# Reading an antibody interface on a bacterial methyltransferase

Our target is a type 12 methyltransferase from Spirochaetia, or possibly one domain of it. The site we care about combines a helical face, two strands and the loops around them. Our binder is an antibody Fv, with a heavy chain (HC) and a light chain (LC).

Here is the target: MRGLPYYEESDYHRYLLSPARRDLFPVDPILDAIEWRGNENVLDFGMGNGYFLSGLLRRTAPNGHVWGAESQELLIDYILRKKVKEDIERFTPFYVERTEHPLLPDWIPMMDIIFCSIVLSTFADPTLPIKSVGRAMKPAGKILIVDWERVEAPSGPALVQKMSLDRMKFCINEAGCRIMKEWKINPYLYGLVIEKDPELFEERHFQDAVEN

And here is our starting antibody: VH: DVQLQESGPSLVKPSQTLSLTCSVTGDSVSSGYWSWIRKFPGNRLEYMGYVLANGSPIYNPSLKSRISITRDTSKNQYYLDLNSVTTEDTATYYCANPLLNYWGQGTLVTVSA VL: DIVLTQSPATLSVTPGNSVSLSCRASQSVFFLLHWYQQKSHESPRLLIKAADELASGIPSRFSGSGSGTDFTLSINSVETEDFGMYFCQQQLSGPFTFGGGTKLEIK

This is the structural model for those sequences.
Amino acid sequence: MRGLPYYEESDYHRYLLSPARRDLFPVDPILDAIEWRGNENVLDFGMGNGYFLSGLLRRTAPNGHVWGAESQELLIDYILRKKVKEDIERFTPFYVERTEHPLLPDWIPMMDIIFCSIVLSTFADPTLPIKSVGRAMKPAGKILIVDWERVEAPSGPALVQKMSLDRMKFCINEAGCRIMKEWKINPYLYGLVIEKDPELFEERHFQDAVEN
Amino acid sequence: DVQLQESGPSLVKPSQTLSLTCSVTGDSVSSGYWSWIRKFPGNRLEYMGYVLANGSPIYNPSLKSRISITRDTSKNQYYLDLNSVTTEDTATYYCANPLLNYWGQGTLVTVSA
Amino acid sequence: DIVLTQSPATLSVTPGNSVSLSCRASQSVFFLLHWYQQKSHESPRLLIKAADELASGIPSRFSGSGSGTDFTLSINSVETEDFGMYFCQQQLSGPFTFGGGTKLEIK
Repeated sequence: MRGLPYYEESDYHRYLLSPARRDLFPVDPILDAIEWRGNENVLDFGMGNGYFLSGLLRRTAPNGHVWGAESQELLIDYILRKKVKEDIERFTPFYVERTEHPLLPDWIPMMDIIFCSIVLSTFADPTLPIKSVGRAMKPAGKILIVDWERVEAPSGPALVQKMSLDRMKFCINEAGCRIMKEWKINPYLYGLVIEKDPELFEERHFQDAVEN
Repeated sequence: DVQLQESGPSLVKPSQTLSLTCSVTGDSVSSGYWSWIRKFPGNRLEYMGYVLANGSPIYNPSLKSRISITRDTSKNQYYLDLNSVTTEDTATYYCANPLLNYWGQGTLVTVSA
Repeated sequence: DIVLTQSPATLSVTPGNSVSLSCRASQSVFFLLHWYQQKSHESPRLLIKAADELASGIPSRFSGSGSGTDFTLSINSVETEDFGMYFCQQQLSGPFTFGGGTKLEIK
């Protein structure tokens, strides 16, 4: 697992709960980069310890649903026991094996919104996971991305583990997506809102091409 | 006081579509999970699927090509359509919100030539 | 799909004795495992939510335990009204599944 190779499970949980994370990750300004209707299917891709989960649940209320993809069973267990109490019926976690080509399950609905916070830069080639989540997204859906600027920060991963904004934008374009919004959240984080390009994005190509 | 009531045919011929209605009073089908569950002869239960508050359905993969669960929030009803039935679809069908312990009385549907 | 295996298939017990019913999942379902009772000619009813949480109105002689893949429903001092079918159900995977059931009958 790149970005976390030396953390013990307890040490990773401690980092995810730290005051430094709260100081750097303003939930409302990040999530309100898009408009919410209260009925969306939203995927938290790489949800971690569920730091954004309460914010996502509130914005999809009353009729929406939050889907949480995570590769670490310990984190899924933590979220189920500690974070999702009154909204358990509007949240579904699922395991996604951490590979270069993450495979999302077929039983989930197509998503209106996909949220990627500090996850895409942990892949060697973000083009691949962007394609994977895009295939689970409605044509008019949006992906909201938050990731590290490649600068020294008070906390978080080492500089060498950070991916530049320019590299991320290149991978987004290579995935067949368009950038609809870009902003600096603070000196250490950037935000992007992206959509599929209907002319360039390749839906489930090998299976669908045979059937077409 | 929440009540769920199944309605529909008790006899369906093979290859036809089984259509059932669940009428809900005392709570809204636009909140929570609203499910179809069936019990086969021999006491085996199958969770057929459910509809979310936003209308998105989730289906049992074994039924995916044949099943449709929909709702009408203005009538406070939700529906099961099961296509291409066989005698193996003979069962008692329940509409339910199991975690709130809401269950219909169940309706026996027999599939027979 | 997540397969739930319940054992034993049938359990005979004299009223007043205690029993334990087993449910084993083919993969971890964390604590998202529920128990239902179905008596003859009745709809199912929820007994235990989320592995160990007693449902509203259920007598305290019922209890649940377990997490991950192995779960147990316990009935202390079985009463005559307790005979019937018992099912476990997982709520982790979107296509939820039931176990095959355990029949609790008088010895």

Every structure and outcome here is computed, not measured, so the effects on binding may be mistaken. Numbering runs sequentially along each chain, without an antibody numbering scheme. Antibody residues carry HC or LC, and unlabelled residues belong to the target.

At the outset, the HC CDR-H2 loop lies across the strand residues Asn41, His65 and Trp67. The LC CDR-L1 loop meets the helix running from Glu73 to Arg81. Each variant is built on the best design so far, the current lead.

## 1. LC F30R + LC F31Q

We begin in CDR-L1, where LC Phe30 rests against Glu73, Ile76, Asp77 and Leu80, and LC Phe31 against Leu80 and Arg81. Judged against the starting design, this pair is predicted to confer essentially no change in binding.

LC Arg30 forms salt bridges with Glu73 and Asp77, while LC Gln31 finds no stable partner. The new charge pairing may simply offset the lost aromatic contact. We keep the starting design.

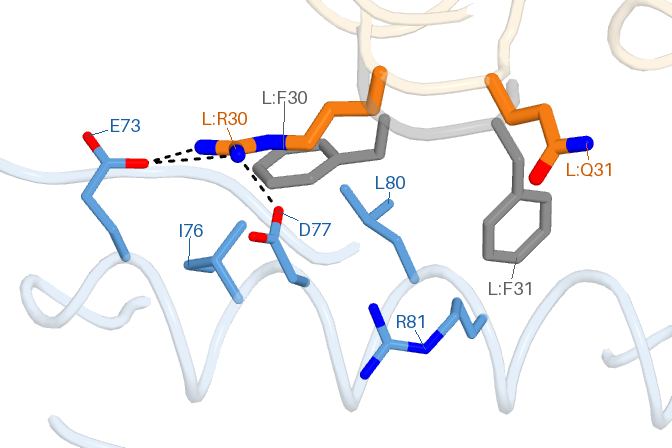
LC F30R + LC F31Q beside Glu73, Ile76, Asp77, Leu80 and Arg81, with old side chains in gray, new ones in orange and target residues in blue. Only one of the repeated predictions is pictured each time, with dashes for its possible hydrogen bonds; the description keeps to bonds found in a majority of the models.

## 2. HC L99R + LC F30L

HC Leu99, in CDR-H3, has no lasting contact with the target, and LC Phe30 lies on the helix as before. Judged against the current lead, this variant's predicted hold on the target is firmer.

HC Arg99 reaches Asp87 and forms a salt bridge. LC Leu30 keeps Glu73, Ile76 and Asp77 but lets go of Leu80. The added ion pair is the natural explanation, though we cannot separate the two substitutions. Both go forward.

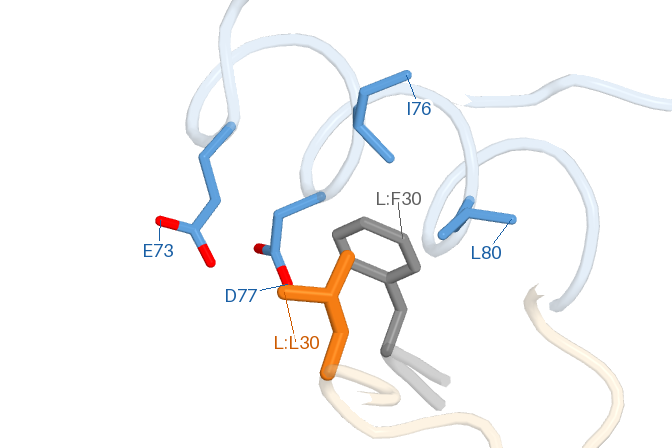
LC F30L with the target's Glu73, Ile76, Asp77 and Leu80.

## 3. HC S30A + HC Y33D

Now to CDR-H1, where HC Ser30 grazes Asn63 and HC Tyr33 only brushes Glu89. Honestly, this mutant looks like an improvement in predicted binding.

HC Ala30 still just grazes Asn63, and HC Asp33 lightly touches His65. These faint contacts do not explain the gain. The variant becomes the current lead.

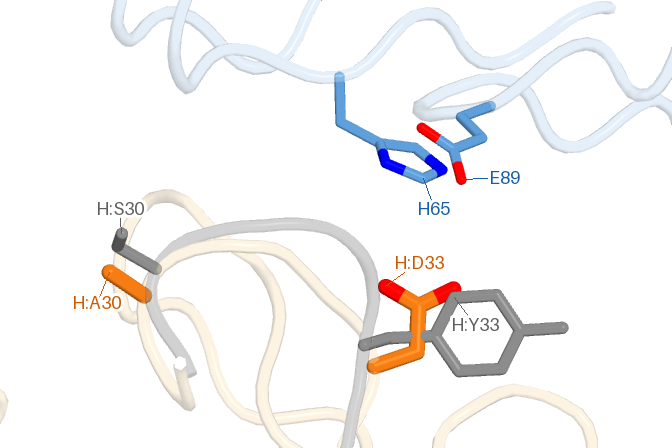
HC S30A + HC Y33D, shown with the target's His65 and Glu89.

## 4. HC L52G + HC N54I

In CDR-H2, HC Leu52 sits against His65 and Trp67. HC Asn54 hydrogen-bonds to Asn41 and the backbone of Asn39, and shares a backbone-to-backbone bond with Asn63. Following these substitutions, we expect the target to be bound far worse than by the current lead.

No reliable binding geometry emerges. Glycine removes a hydrophobic side chain and isoleucine cannot make the amide's hydrogen bonds, so either could be responsible. The lead stands.

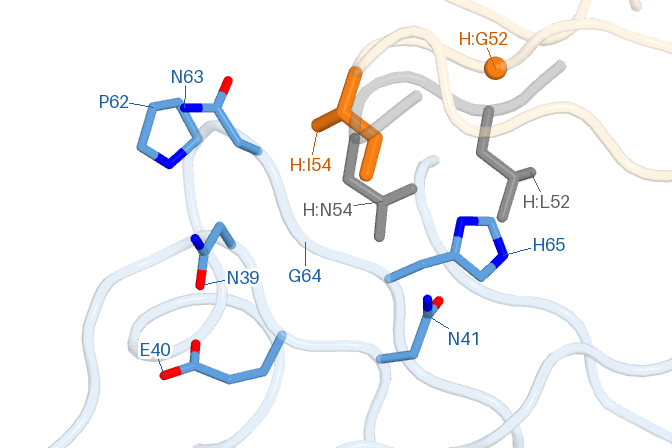
HC L52G + HC N54I near the target's Asn39, Asn41, Asn63 and His65.

## 5. HC N54K + LC L92Y

Here HC Asn54, with its hydrogen bonds, is changed alongside LC Leu92, a CDR-L3 residue at the fringe of Leu80. For this pair, predicted binding is much lower.

The model cannot settle on a placement. Lysine is long and charged, and probably cannot replace a short amide that both donates and accepts hydrogen bonds. The tyrosine may contribute too, and we keep neither.

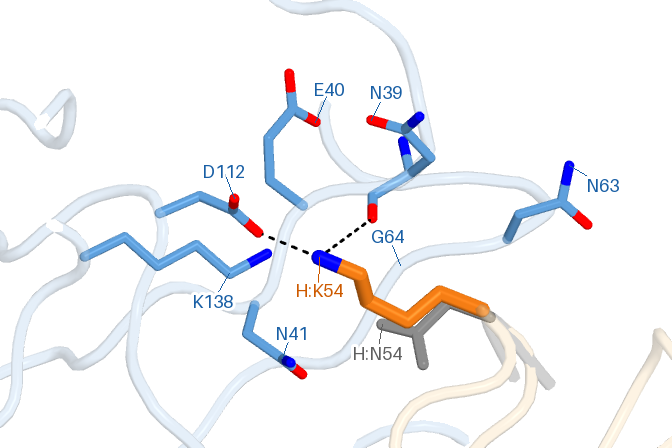
HC N54K in the neighbourhood of the target's Asn39, Glu40, Asn41 and Asn63.

## 6. HC Y59L + LC F31R

HC Tyr59, in CDR-H2, skims Trp107, while LC Phe31 covers Leu80, Arg81 and Val84. Judged against the current lead, these substitutions are predicted to confer diminished binding.

HC Leu59 makes no consistent contact. LC Arg31 gives up Leu80 and Val84 and brings its positive charge close to Arg81. Repulsion plus lost hydrophobic contact is a plausible cause, so the lead stays as it is.

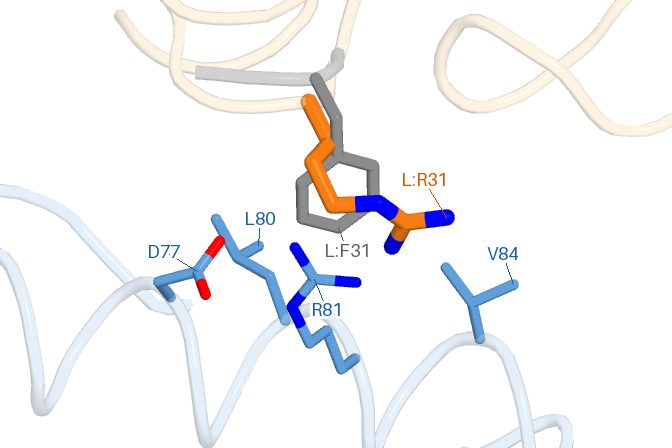
LC F31R with the target's Asp77, Leu80, Arg81 and Val84.

## 7. HC Y59N + LC L30T

We return to HC Tyr59, at the edge of Trp107, and pair it with LC Leu30, which lies against Glu73, Ile76 and Asp77. Against the current lead, this variant's modelled hold is neither firmer nor looser.

HC Asn59 still skims Trp107. LC Thr30 contacts Leu80 instead, as LC Leu92 now does too. Both substituted positions seem fairly forgiving, but we carry nothing forward.

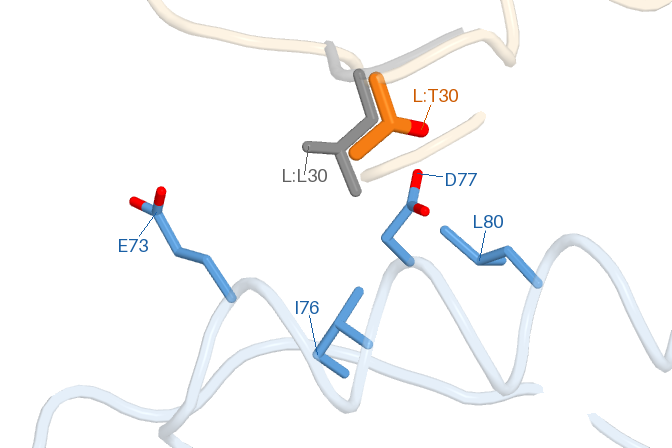
LC L30T alongside the target's Glu73, Ile76, Asp77 and Leu80.

## 8. HC L52T + HC S56H

HC Leu52 leans on His65 and Trp67, and HC Ser56, in the same loop, hydrogen-bonds to Asn41. Frankly, this mutant looks like a large step backward in predicted binding.

HC Thr52 keeps both neighbours. HC His56 leaves Asn41, meets Trp67 and Pro109, and bonds to the backbone of Trp107. But the antibody shifts, and HC Asn54 loses Asn39. The new contacts apparently cannot repay the disturbed loop, and the lead is unchanged.

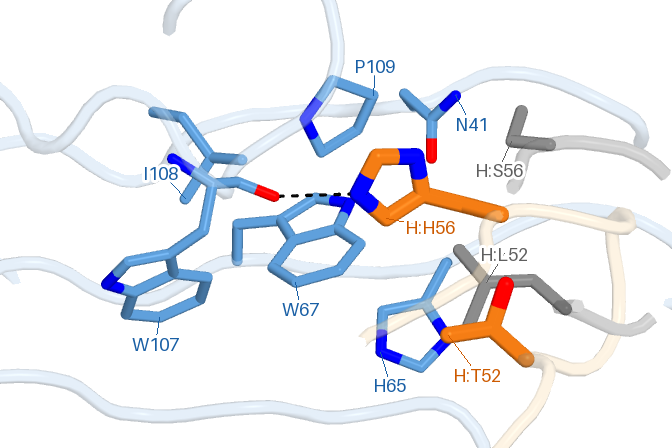
HC L52T + HC S56H among the target's Asn41, His65, Trp67, Trp107 and Pro109.

## 9. HC P57I + LC G94I

HC Pro57, in CDR-H2, has no regular target partner. LC Gly94, in CDR-L3, hydrogen-bonds to Trp107 through its backbone. Following this pair, the target should be bound about as well as by the current lead, the model suggests.

HC Ile57 stays out of contact, and LC Ile94 trades the hydrogen bond for nonpolar contact with Trp107. That may be an even exchange. We stay with the lead.

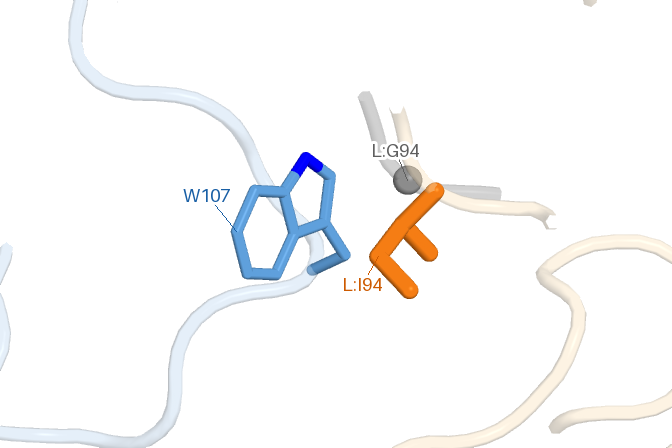
LC G94I next to the target's Trp107.

## 10. HC L52N + HC P57Y

Again we have HC Leu52, against His65 and Trp67, this time with the unengaged HC Pro57. For this variant, computed binding is far lower.

There is no trustworthy complex to inspect. Since HC position 57 has just tolerated isoleucine, suspicion falls on placing a polar amide against two aromatic rings, although tyrosine could bring its own problems. Neither is kept.

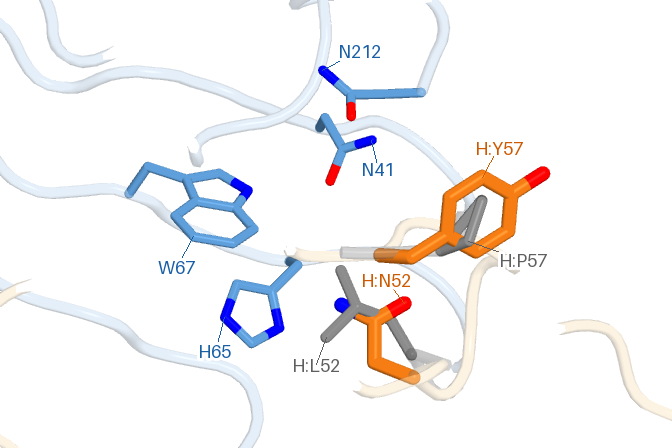
HC L52N + HC P57Y, with the target's Asn41, His65 and Trp67.

## 11. HC P98K + LC G94P

HC Pro98, in CDR-H3, makes no sustained contact, and LC Gly94 has its backbone bond to Trp107. Judged against the current lead, this pair is predicted to confer improved binding.

LC Pro94 rests against Trp107, HC Lys98 finds no partner, and HC Ala30 gains a backbone hydrogen bond to Asn63. Isoleucine also reached Trp107 without a net gain, so contact alone is unlikely to be the answer. Proline may stiffen CDR-L3, or the lysine may reshape CDR-H3. Both join the lead.

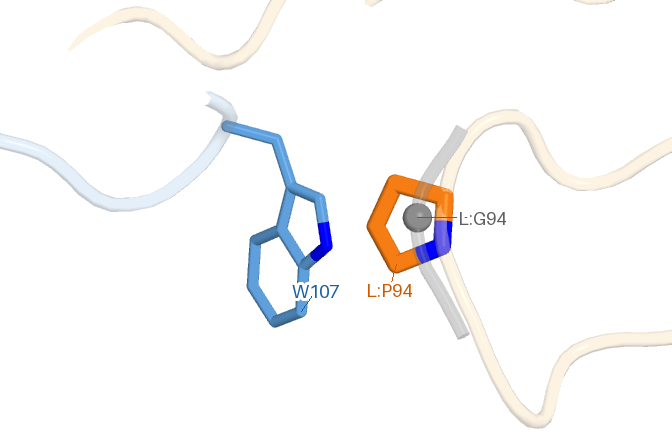
LC G94P beside the target's Trp107.

## 12. HC S31E + HC N54Q

HC Ser31, in CDR-H1, just reaches Asn63, and HC Asn54 bonds to Asn39, Asn41 and Asn63. Compared with the current lead, this variant's predicted hold is looser.

HC Gln54 preserves those bonds and adds contact with Gly64, while HC Glu31 remains peripheral. HC Ala30, however, loses its bond to Asn63. The longer amide may fit less comfortably, or the glutamate may disturb its own loop. The lead remains.

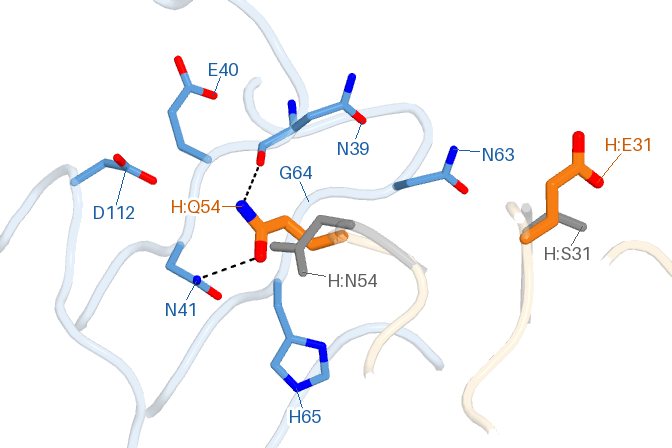
HC S31E + HC N54Q near the target's Asn39, Asn41, Asn63 and Gly64.

## 13. HC S31E + HC L52D

The same substitution at HC Ser31, beside Asn63, now accompanies one at HC Leu52, on His65 and Trp67. Honestly, in the prediction this looks like a major step backward.

No dependable arrangement is found. HC S31E was compatible with a bound structure a moment ago, which points toward the aspartate. Burying a charge against tryptophan is likely to be costly. We discard the pair.

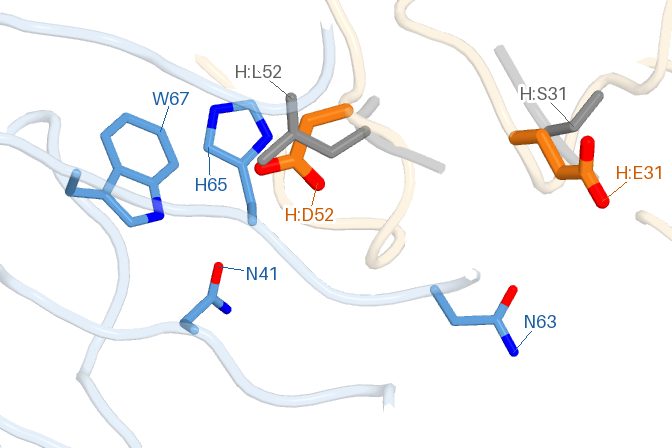
HC S31E + HC L52D, shown with the target's Asn41, Asn63, His65 and Trp67.

## 14. HC L52M + HC A53D

HC Leu52 contacts His65 and Trp67, and its neighbour HC Ala53 nestles against Asn63. Following these substitutions, the target is expected to be bound far worse than by the current lead.

HC Met52 retains both contacts, but HC Asp53 leaves Asn63 and only brushes Arg90. HC Asn54 loses its bonds to Asn39 and Asn63, and HC Ala30 its bond to Asn63. The aspartate may be prying the loop away, though methionine is not cleared. The lead holds.

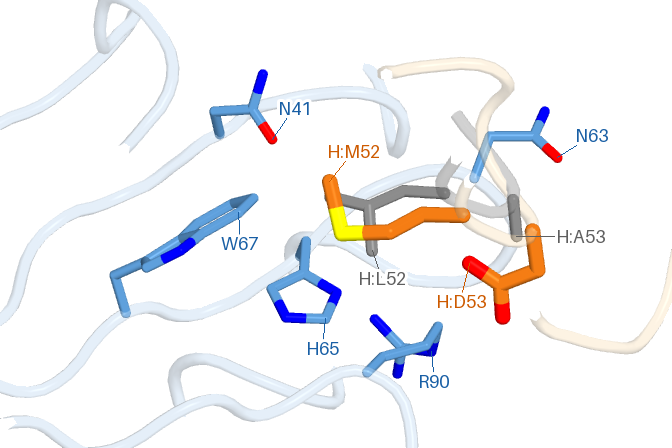
HC L52M + HC A53D with the target's Asn41, Asn63, His65, Trp67 and Arg90.

## What this target wants

The best design is variant 11, carrying HC S30A + HC Y33D + HC P98K + HC L99R + LC F30L + LC G94P. It is predicted to bind far better than the start, with a confidently modelled interface.

Its sequence is: VH: DVQLQESGPSLVKPSQTLSLTCSVTGDSVASGDWSWIRKFPGNRLEYMGYVLANGSPIYNPSLKSRISITRDTSKNQYYLDLNSVTTEDTATYYCANKRLNYWGQGTLVTVSA VL: DIVLTQSPATLSVTPGNSVSLSCRASQSVLFLLHWYQQKSHESPRLLIKAADELASGIPSRFSGSGSGTDFTLSINSVETEDFGMYFCQQQLSPPFTFGGGTKLEIK

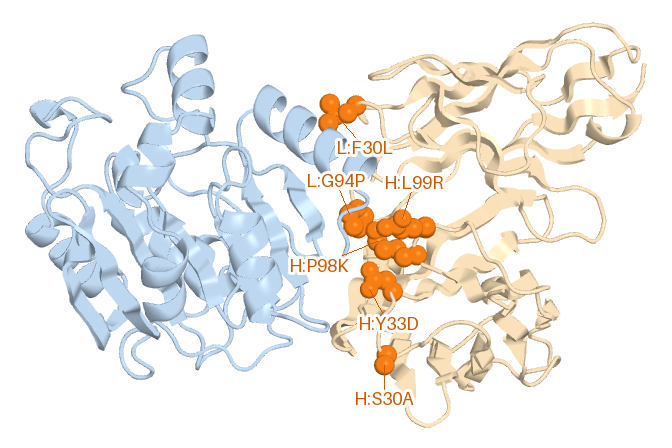
The whole final complex, with the target in pale blue, the antibody in pale orange and side chains that differ from the start as orange spheres.

The predictions favor preserving the core of CDR-H2. That means hydrophobic HC Leu52 on His65 and Trp67, small HC Ala53 at Asn63, and short, polar HC Asn54 and HC Ser56 bonding around Asn41. HC Ile58, never varied, covers Trp67, Trp107 and Pro109. Every variant altering HC position 52 or 54 fares worse, though always with a second substitution present.

Around that core, they favor positive HC Arg99 facing Asp87 and Glu89, and LC Pro94 against Trp107. On the helix, hydrophobic LC Phe31 and LC Leu32 cover Leu80, while LC position 30 accepts quite varied side chains.

What they advise against is charge or bulk in the tip of CDR-H2, a tiny or polar residue at HC position 52, and a positive side chain beside Arg81.